Shaping a minibinder against lactoylglutathione lyase

The surface our binder covered lay on lactoylglutathione lyase from Lactobacillaceae, and it was a mixed one: helices, loops and a stretch of strand, with charged side chains next to aromatic rings. The binder, 74 residues long, laid two helices across it. Every structure and effect I describe came from computation, and none was confirmed by experiment.

The target sequence, possibly one domain of the enzyme: MKARKLNIKTIPAQDTNRAYRFWRDVFDLPQVGAQSERRLAVDHEELSFVEGTPEKDFELLVRDHEAELEQHLKNNFVPIIKREERFGDKVALTVRDSEGNEVTIEGNRNK

The starting binder: QSEEELEKLEIARSGFRLYTSKARYYEARVQELEEMLEGGEGEEEEVEEALAEAIEELEEYPKDYIYYAEVLAQ

The two are predicted to dock like this:
Amino acid sequence: MKARKLNIKTIPAQDTNRAYRFWRDVFDLPQVGAQSERRLAVDHEELSFVEGTPEKDFELLVRDHEAELEQHLKNNFVPIIKREERFGDKVALTVRDSEGNEVTIEGNRNK
Amino acid sequence: QSEEELEKLEIARSGFRLYTSKARYYEARVQELEEMLEGGEGEEEEVEEALAEAIEELEEYPKDYIYYAEVLAQ
Repeated sequence: MKARKLNIKTIPAQDTNRAYRFWRDVFDLPQVGAQSERRLAVDHEELSFVEGTPEKDFELLVRDHEAELEQHLKNNFVPIIKREERFGDKVALTVRDSEGNEVTIEGNRNK
Repeated sequence: QSEEELEKLEIARSGFRLYTSKARYYEARVQELEEMLEGGEGEEEEVEEALAEAIEELEEYPKDYIYYAEVLAQ
């Protein structure tokens, strides 16, 4: 998954390390520094994983097309709970992360 | 059975599959890297660092999938 922007960089979690691994492995967010530091970044800002309850307002903008996103989410056992068509030949796929946060992934609609 | 409980169970099923698959991957990677060190394959410091990182992951992923297994067992 080729992430380019995330609207909110503070991720609430019941288990911050579990959330870190999900966001690293499913959303393919780039690591900053050593692996043991558990630091991720996107669009020039680092994420913060903090104790908290799930939220629903996350928007992750990606360069991928819908077919690529669907296959990647399937390979990672992540169900798509909502699909929306958006302006400018965009598509938005909503998923839940390891903590129950709802993340809307906006990519490019296939043809 | 509430919508919230169904969501929690779906997250747990998904998470159990994800984190068990990752643990299995790192088990295989640890074995591969140990064989490389034994056989003198690759640059030793780079292989040792990769091995330490893979062992760290293998220690962490069971914590994740055990949590989800407990949720599913309720």

Each trial made one or more swaps in the working design, meaning the best binder up to that point, and was compared with it.

1. Tyr67Thr left a much weaker binder, by prediction. On the binder's second helix, Tyr67 had rested against the target's Arg18. With threonine there, the model could no longer place the binder with confidence. An aromatic ring offers a broad face to an arginine, and a short, branched threonine probably could not replace it. We kept the tyrosine.

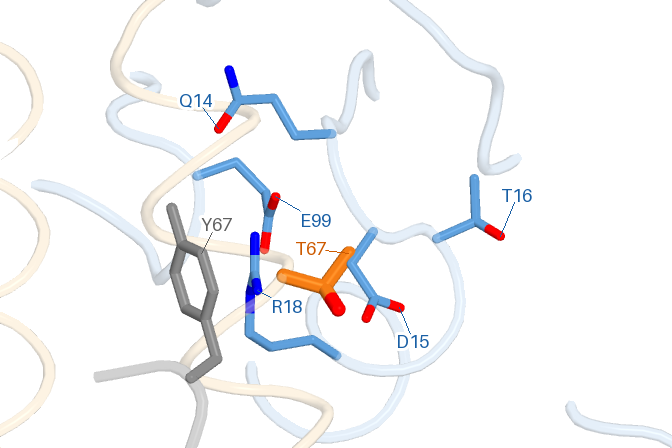
Tyr67Thr, laid onto the earlier design's pose near the target's Gln14, Asp15 and Arg18, with the old side chain gray, the new one orange and target residues blue. Only one of the repeated predictions is pictured each time, with dashes for its possible hydrogen bonds; the description keeps to bonds found in a majority of the models.

2. Introducing Tyr25Lys was predicted to leave binding about intact. Neither side chain at this first-helix position made steady contact with the target, which may explain the tolerance. Nearby, the binder's Ser21 came to touch the target's Phe77, while the binder's Lys22 traded packing on the target's Asp25 for a hydrogen bond to Asn76. The swap was not kept.

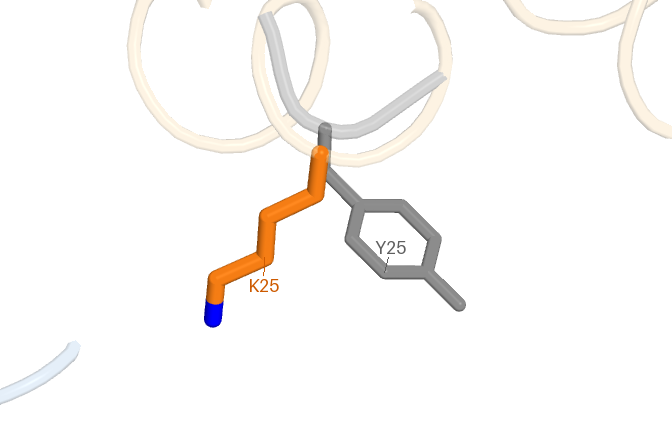
Tyr25Lys, with no target residue close enough to be drawn.

3. The Glu53His variant's predicted affinity rose above that of the working design. Glu53, on the second helix, had packed against the target's Gln35 and hydrogen-bonded to it through the binder's backbone. Histidine kept the packing and made the bond with its side chain. A polar ring plausibly suits a glutamine amide, and the gain came even though the binder's Glu56 and Glu57 lost packing on the target's Ser36 and Gln35, respectively. His53 joined the working design.

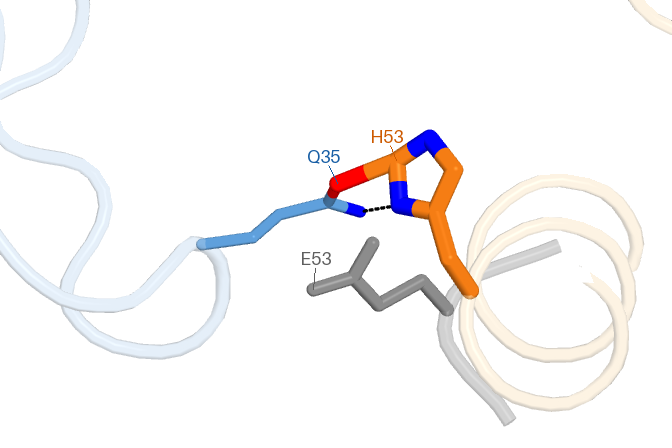
Glu53His beside the target's Gln35.

4. Once Leu18Phe was in the sequence, computed affinity was far lower. Leu18, on the first helix, had nestled against the target's Phe22 and Asn76, and phenylalanine reached Asp25 and Val26 as well. The binder's Ser14 and Tyr19 also gained packing. But over on the second helix, His53 let go of the target's Gln35, and Glu57 lost its hydrogen bond to it. I suspect the larger ring shifted the whole binder, so that new contacts here cost others elsewhere. Leucine stayed.

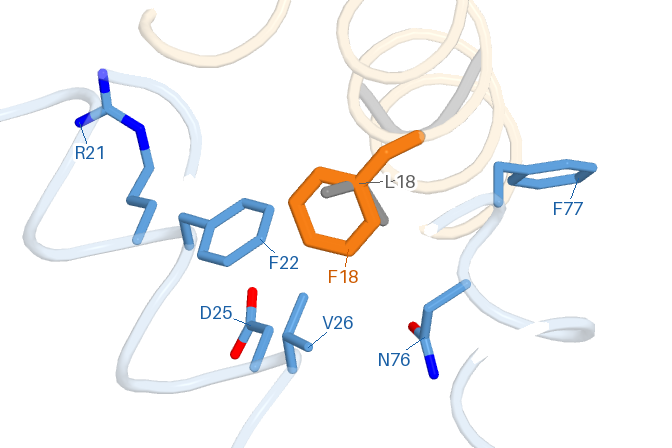
Leu18Phe among the target's Phe22, Asp25, Val26 and Asn76.

5. Leu33Val made for a much weaker binder in the model. Neither residue at this first-helix position touched the target steadily. The only change was that the binder's Asp64 no longer sat close to the target's like-charged Asp15, so the contacts did not explain the loss. Valine favors helices less than leucine does and may have unsettled the binder's own fold. We dropped it.

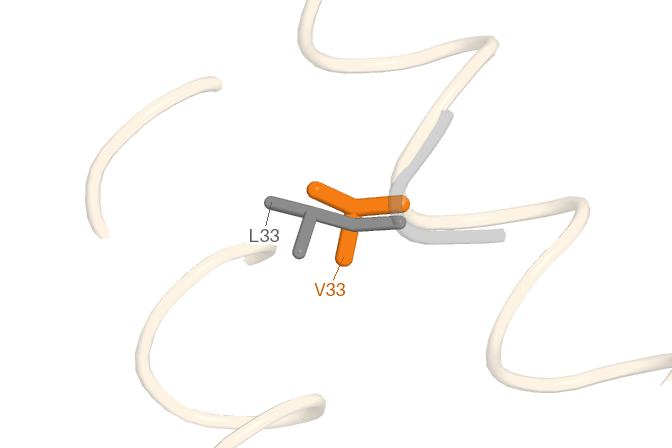
Leu33Val, with no target residue near enough to appear.

6. Introducing Glu56Gln and Tyr68Pro together was predicted to lower binding sharply. Both lay on the second helix. Glu56 had only grazed the target's Gln35 and Ser36, whereas Tyr68 had packed on Arg18 and hydrogen-bonded to the backbone of Ser98. The variant had no reliable bound position. Proline removes the aromatic ring and tends to break helices, which made it the likelier cause, but the swaps were not tested apart. Neither was kept.

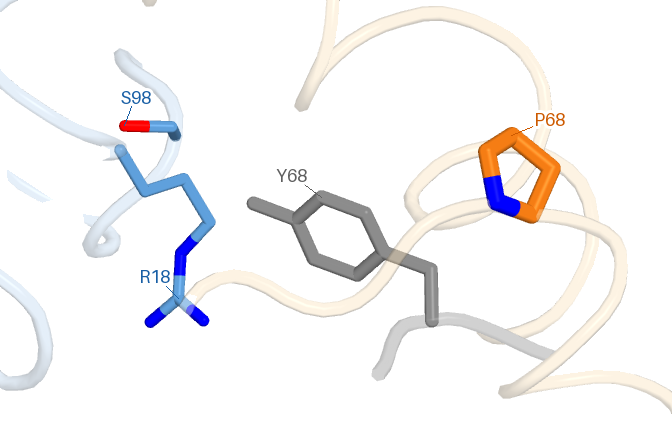
Tyr68Pro, laid onto the earlier design's pose beside the target's Arg18 and Ser98.

7. The Leu18Tyr variant's expected affinity sank far below the working design's. Leucine's fit against the target's Phe22 and Asn76 gave way to an arrangement the model could not settle. Together with the phenylalanine result, this suggested that an aromatic ring was too bulky here, with or without a hydroxyl. Leu18 remained.

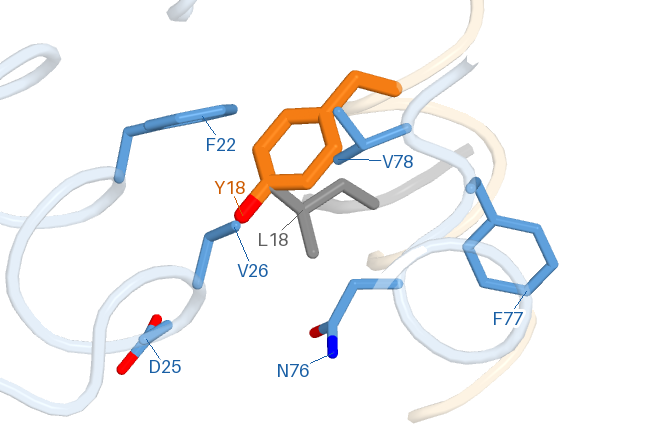
Leu18Tyr near the target's Phe22, Asp25, Val26 and Asn76.

8. With Ser14Leu in place, predicted affinity was much lower. Ser14, on the first helix, had hydrogen-bonded to the backbone of the target's Phe77, in a loop. With leucine, no dependable complex emerged. Leucine cannot make that side-chain bond, and it probably needed more room than the close approach to the loop allowed. We kept serine.

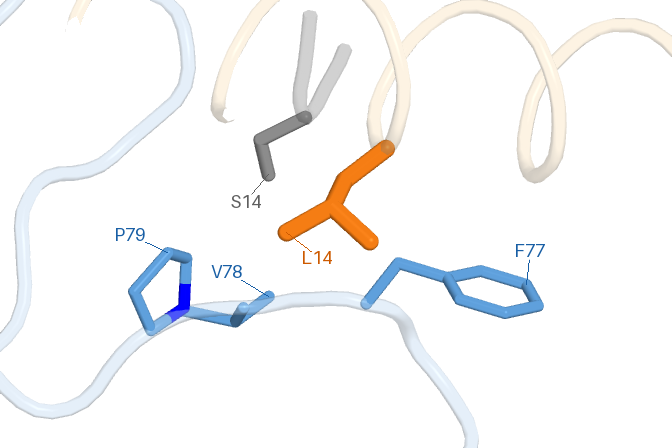
Ser14Leu beside the target's Phe77, Val78 and Pro79.

9. Arg17Lys left a roughly equal binder, as modelled. Arginine at this first-helix position had lain against the target's Phe77, and lysine did the same. Both are long and positively charged, so either could presumably cover the ring. The working design kept arginine.

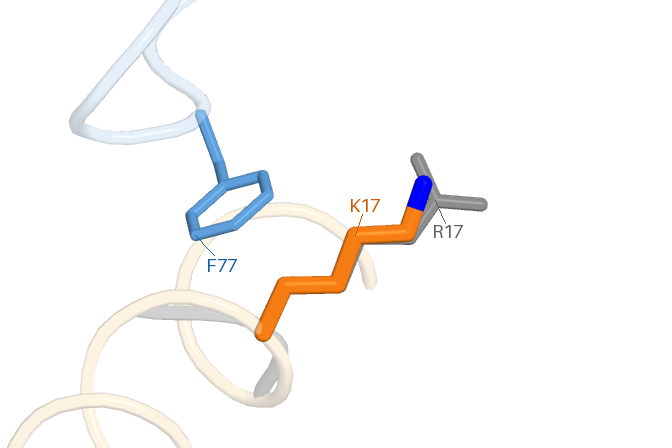
Arg17Lys against the target's Phe77.

10. Introducing Arg17Ala with Tyr68Ile was expected to cut binding severely. The binder's Arg17 had covered the target's Phe77, and Tyr68 had engaged Arg18 and Ser98; after the swaps, the binder's placement was uncertain. Alanine has little reach and isoleucine lacks a flat face, so either could have been responsible. Both were discarded.

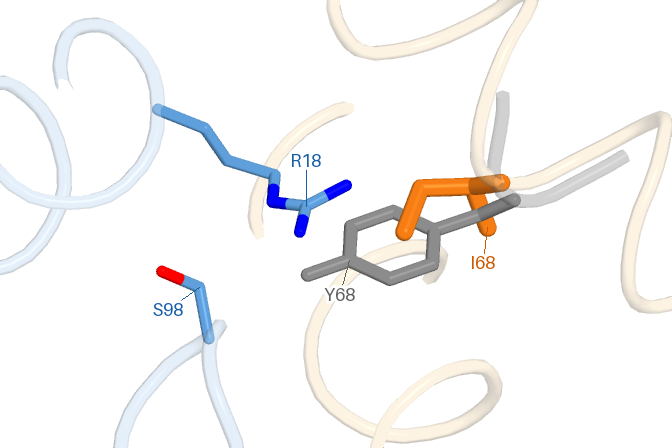
Tyr68Ile near the target's Arg18 and Ser98.

11. The Tyr61Phe variant's computed affinity fell well below the working design's. Tyr61, on the second helix, had packed on the target's Arg21 and hydrogen-bonded to Arg24 and Asp25. Phenylalanine differs only in lacking the hydroxyl, yet the model found no convincing way to seat this variant. I infer that the hydroxyl was an important anchor among those charged side chains. Tyr61 stayed.

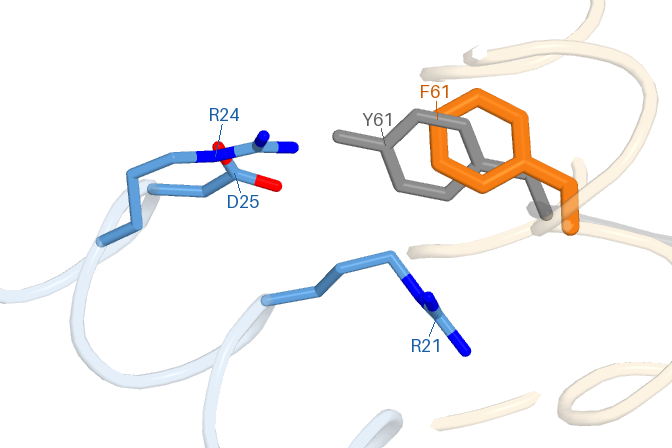
Tyr61Phe, laid onto the earlier design's pose near the target's Arg21, Arg24 and Asp25.

12. Once His53Ser was in the sequence, predicted affinity was lower. Histidine's packing and side-chain bond to the target's Gln35 were replaced by a hydrogen bond from the binder's backbone. The binder's Glu56 and Glu57 regained their earlier packing, much as in the glutamate version, but that did not compensate. This supported the idea that Gln35 was best met directly by the histidine ring, which we kept.

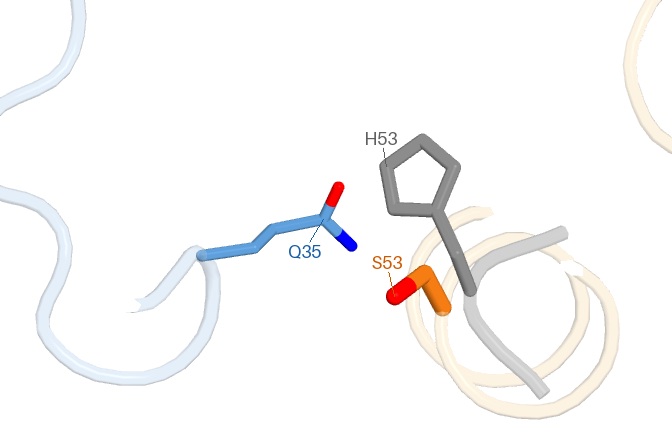
His53Ser beside the target's Gln35.

13. Tyr19Phe gave a stronger binder, by prediction. Tyr19, on the first helix, had packed on the target's Arg18 and hydrogen-bonded to its backbone. Phenylalanine gave up the bond, kept the packing and also met the target's Phe22. The same chemical change had been costly at binder position 61, but here a plain ring apparently fitted better, with an aromatic neighbor to lean on. Phe19 entered the working design.

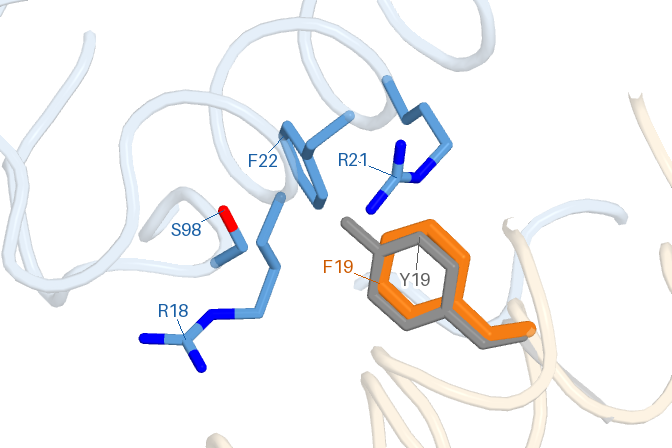
Tyr19Phe among the target's Arg18, Arg21, Phe22 and Ser98.

14. Introducing Ile11Val left modelled binding essentially intact. Both residues packed from the first helix onto the target's Arg96 and Ser98. Valine is similarly branched and one carbon smaller, and that carbon seemed to matter little. Isoleucine was retained.

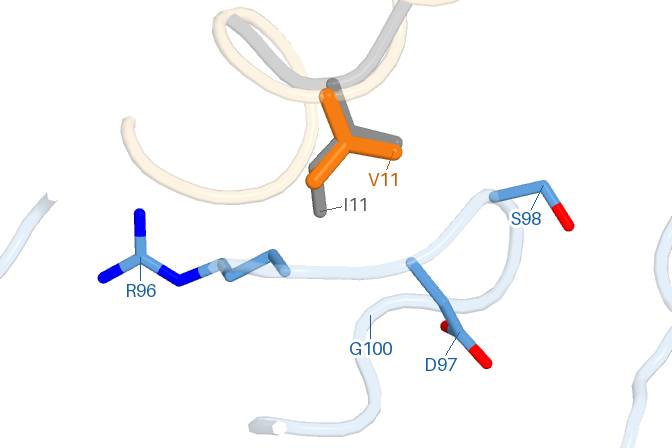
Ile11Val near the target's Arg96, Asp97, Ser98 and Gly100.

15. The Ser14Ile variant's predicted affinity dropped far below the working design's. Isoleucine packed on the target's Phe77 and Pro79, but serine's hydrogen bond to the Phe77 backbone was gone. As with leucine, a larger, greasy side chain seemed a poor exchange for a small polar one, although lost bonding and added bulk could not be separated. Ser14 stayed.

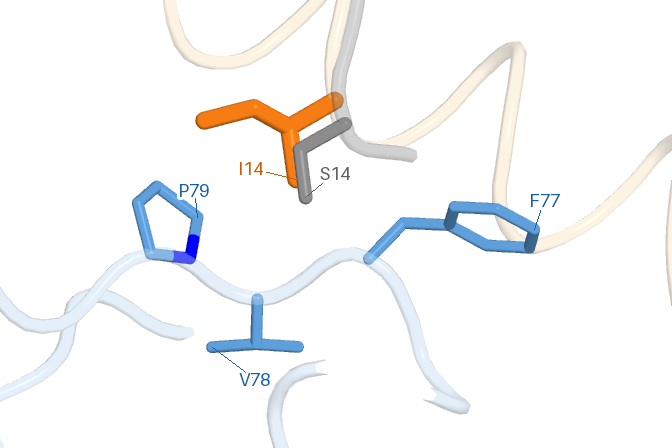
Ser14Ile against the target's Phe77, Val78 and Pro79.

16. Once Leu18Phe and Tyr68Arg were both in the sequence, expected affinity was far lower. The binder's Leu18 had met the target's Phe22 and Asn76, and Tyr68 its Arg18 and Ser98; the variant could not be positioned reliably. A new arginine might have repelled the target's Arg18, but Leu18Phe had already been very costly alone, so we learned little about position 68. Neither swap was kept.

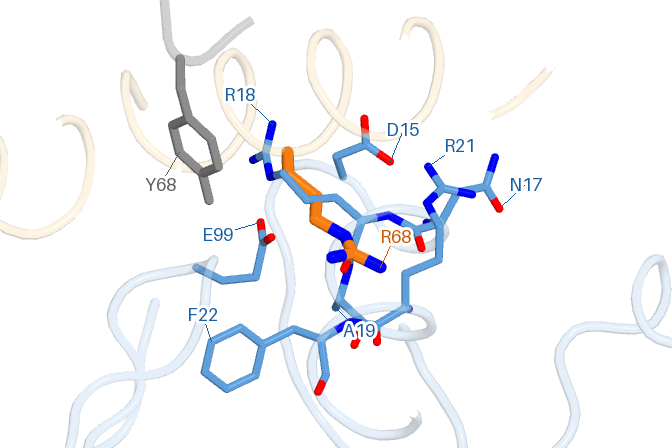
Tyr68Arg, laid onto the earlier design's pose near the target's Asp15, Arg18, Arg21 and Glu99.

17. Arg17Lys with Tyr68Phe left a stronger binder in the prediction. Lys17 lay on the target's Phe77 as arginine had. Phe68 kept the packing on the target's Arg18 and rested against Ser98 in place of hydrogen-bonding to its backbone, while the binder's Phe19 gained contact with the target's Arg21. Since Arg17Lys alone had been about neutral in an earlier working design, Tyr68Phe was the likelier source of the gain, perhaps through closer packing, though it was never tried alone. Both were carried forward.

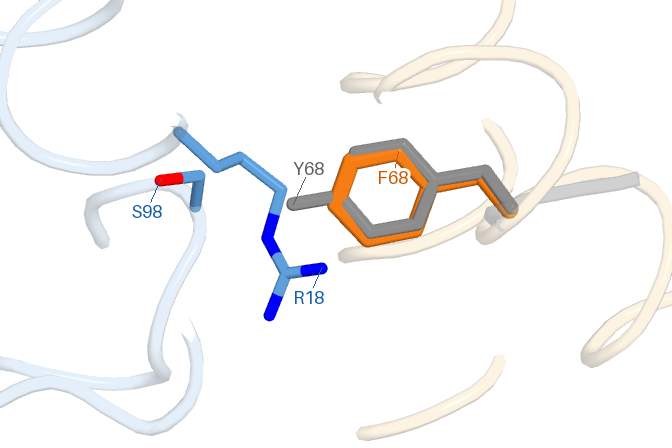
Tyr68Phe beside the target's Arg18 and Ser98.

That gave the best design overall, carrying Arg17Lys, Tyr19Phe, Glu53His and Tyr68Phe. It was predicted to bind far better than the start, with a confidently modelled interface.

The final binder: QSEEELEKLEIARSGFKLFTSKARYYEARVQELEEMLEGGEGEEEEVEEALAHAIEELEEYPKDYIYFAEVLAQ

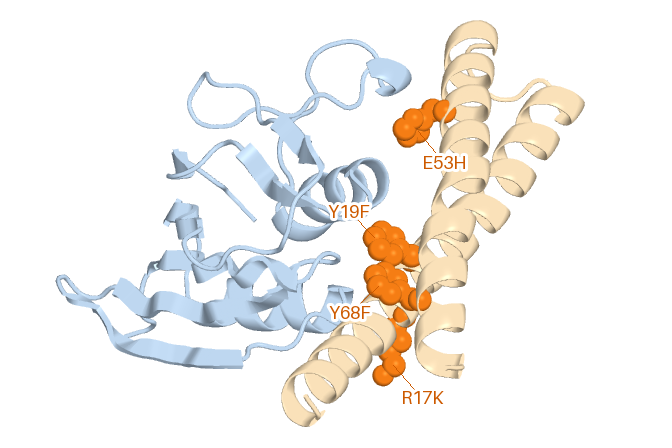
The whole final complex, with the target pale blue, the binder pale orange and the side chains that differ from the start as orange spheres.

So what did this target want? The predictions favored aromatic rings around its Arg18: phenylalanine at binder position 19, tyrosine at 67 and probably phenylalanine at 68. They favored tyrosine at 61, hydroxyl included, for the target's Arg24 and Asp25, and histidine at 53 for its Gln35. Along the binder's first helix, they favored a small serine at 14 for the target's Phe77 backbone and leucine at 18 against its Phe22, and accepted lysine or arginine at 17 and isoleucine or valine at 11. The binder's Glu7, Glu10, Glu57, Glu60 and Asp64 formed salt bridges with the target's arginines, though no trial tested them.

The predictions argued against bulky hydrophobic residues at binder position 14, aromatics at 18, threonine at 67 and valine at 33, even though that last position lay off the interface. Every variant that removed the ring at 68 also fared badly, always alongside another swap. Above all, they favored judging each hydroxyl by its partners: worth keeping between the target's Arg24 and Asp25, and dispensable where a plain ring could pack in its place.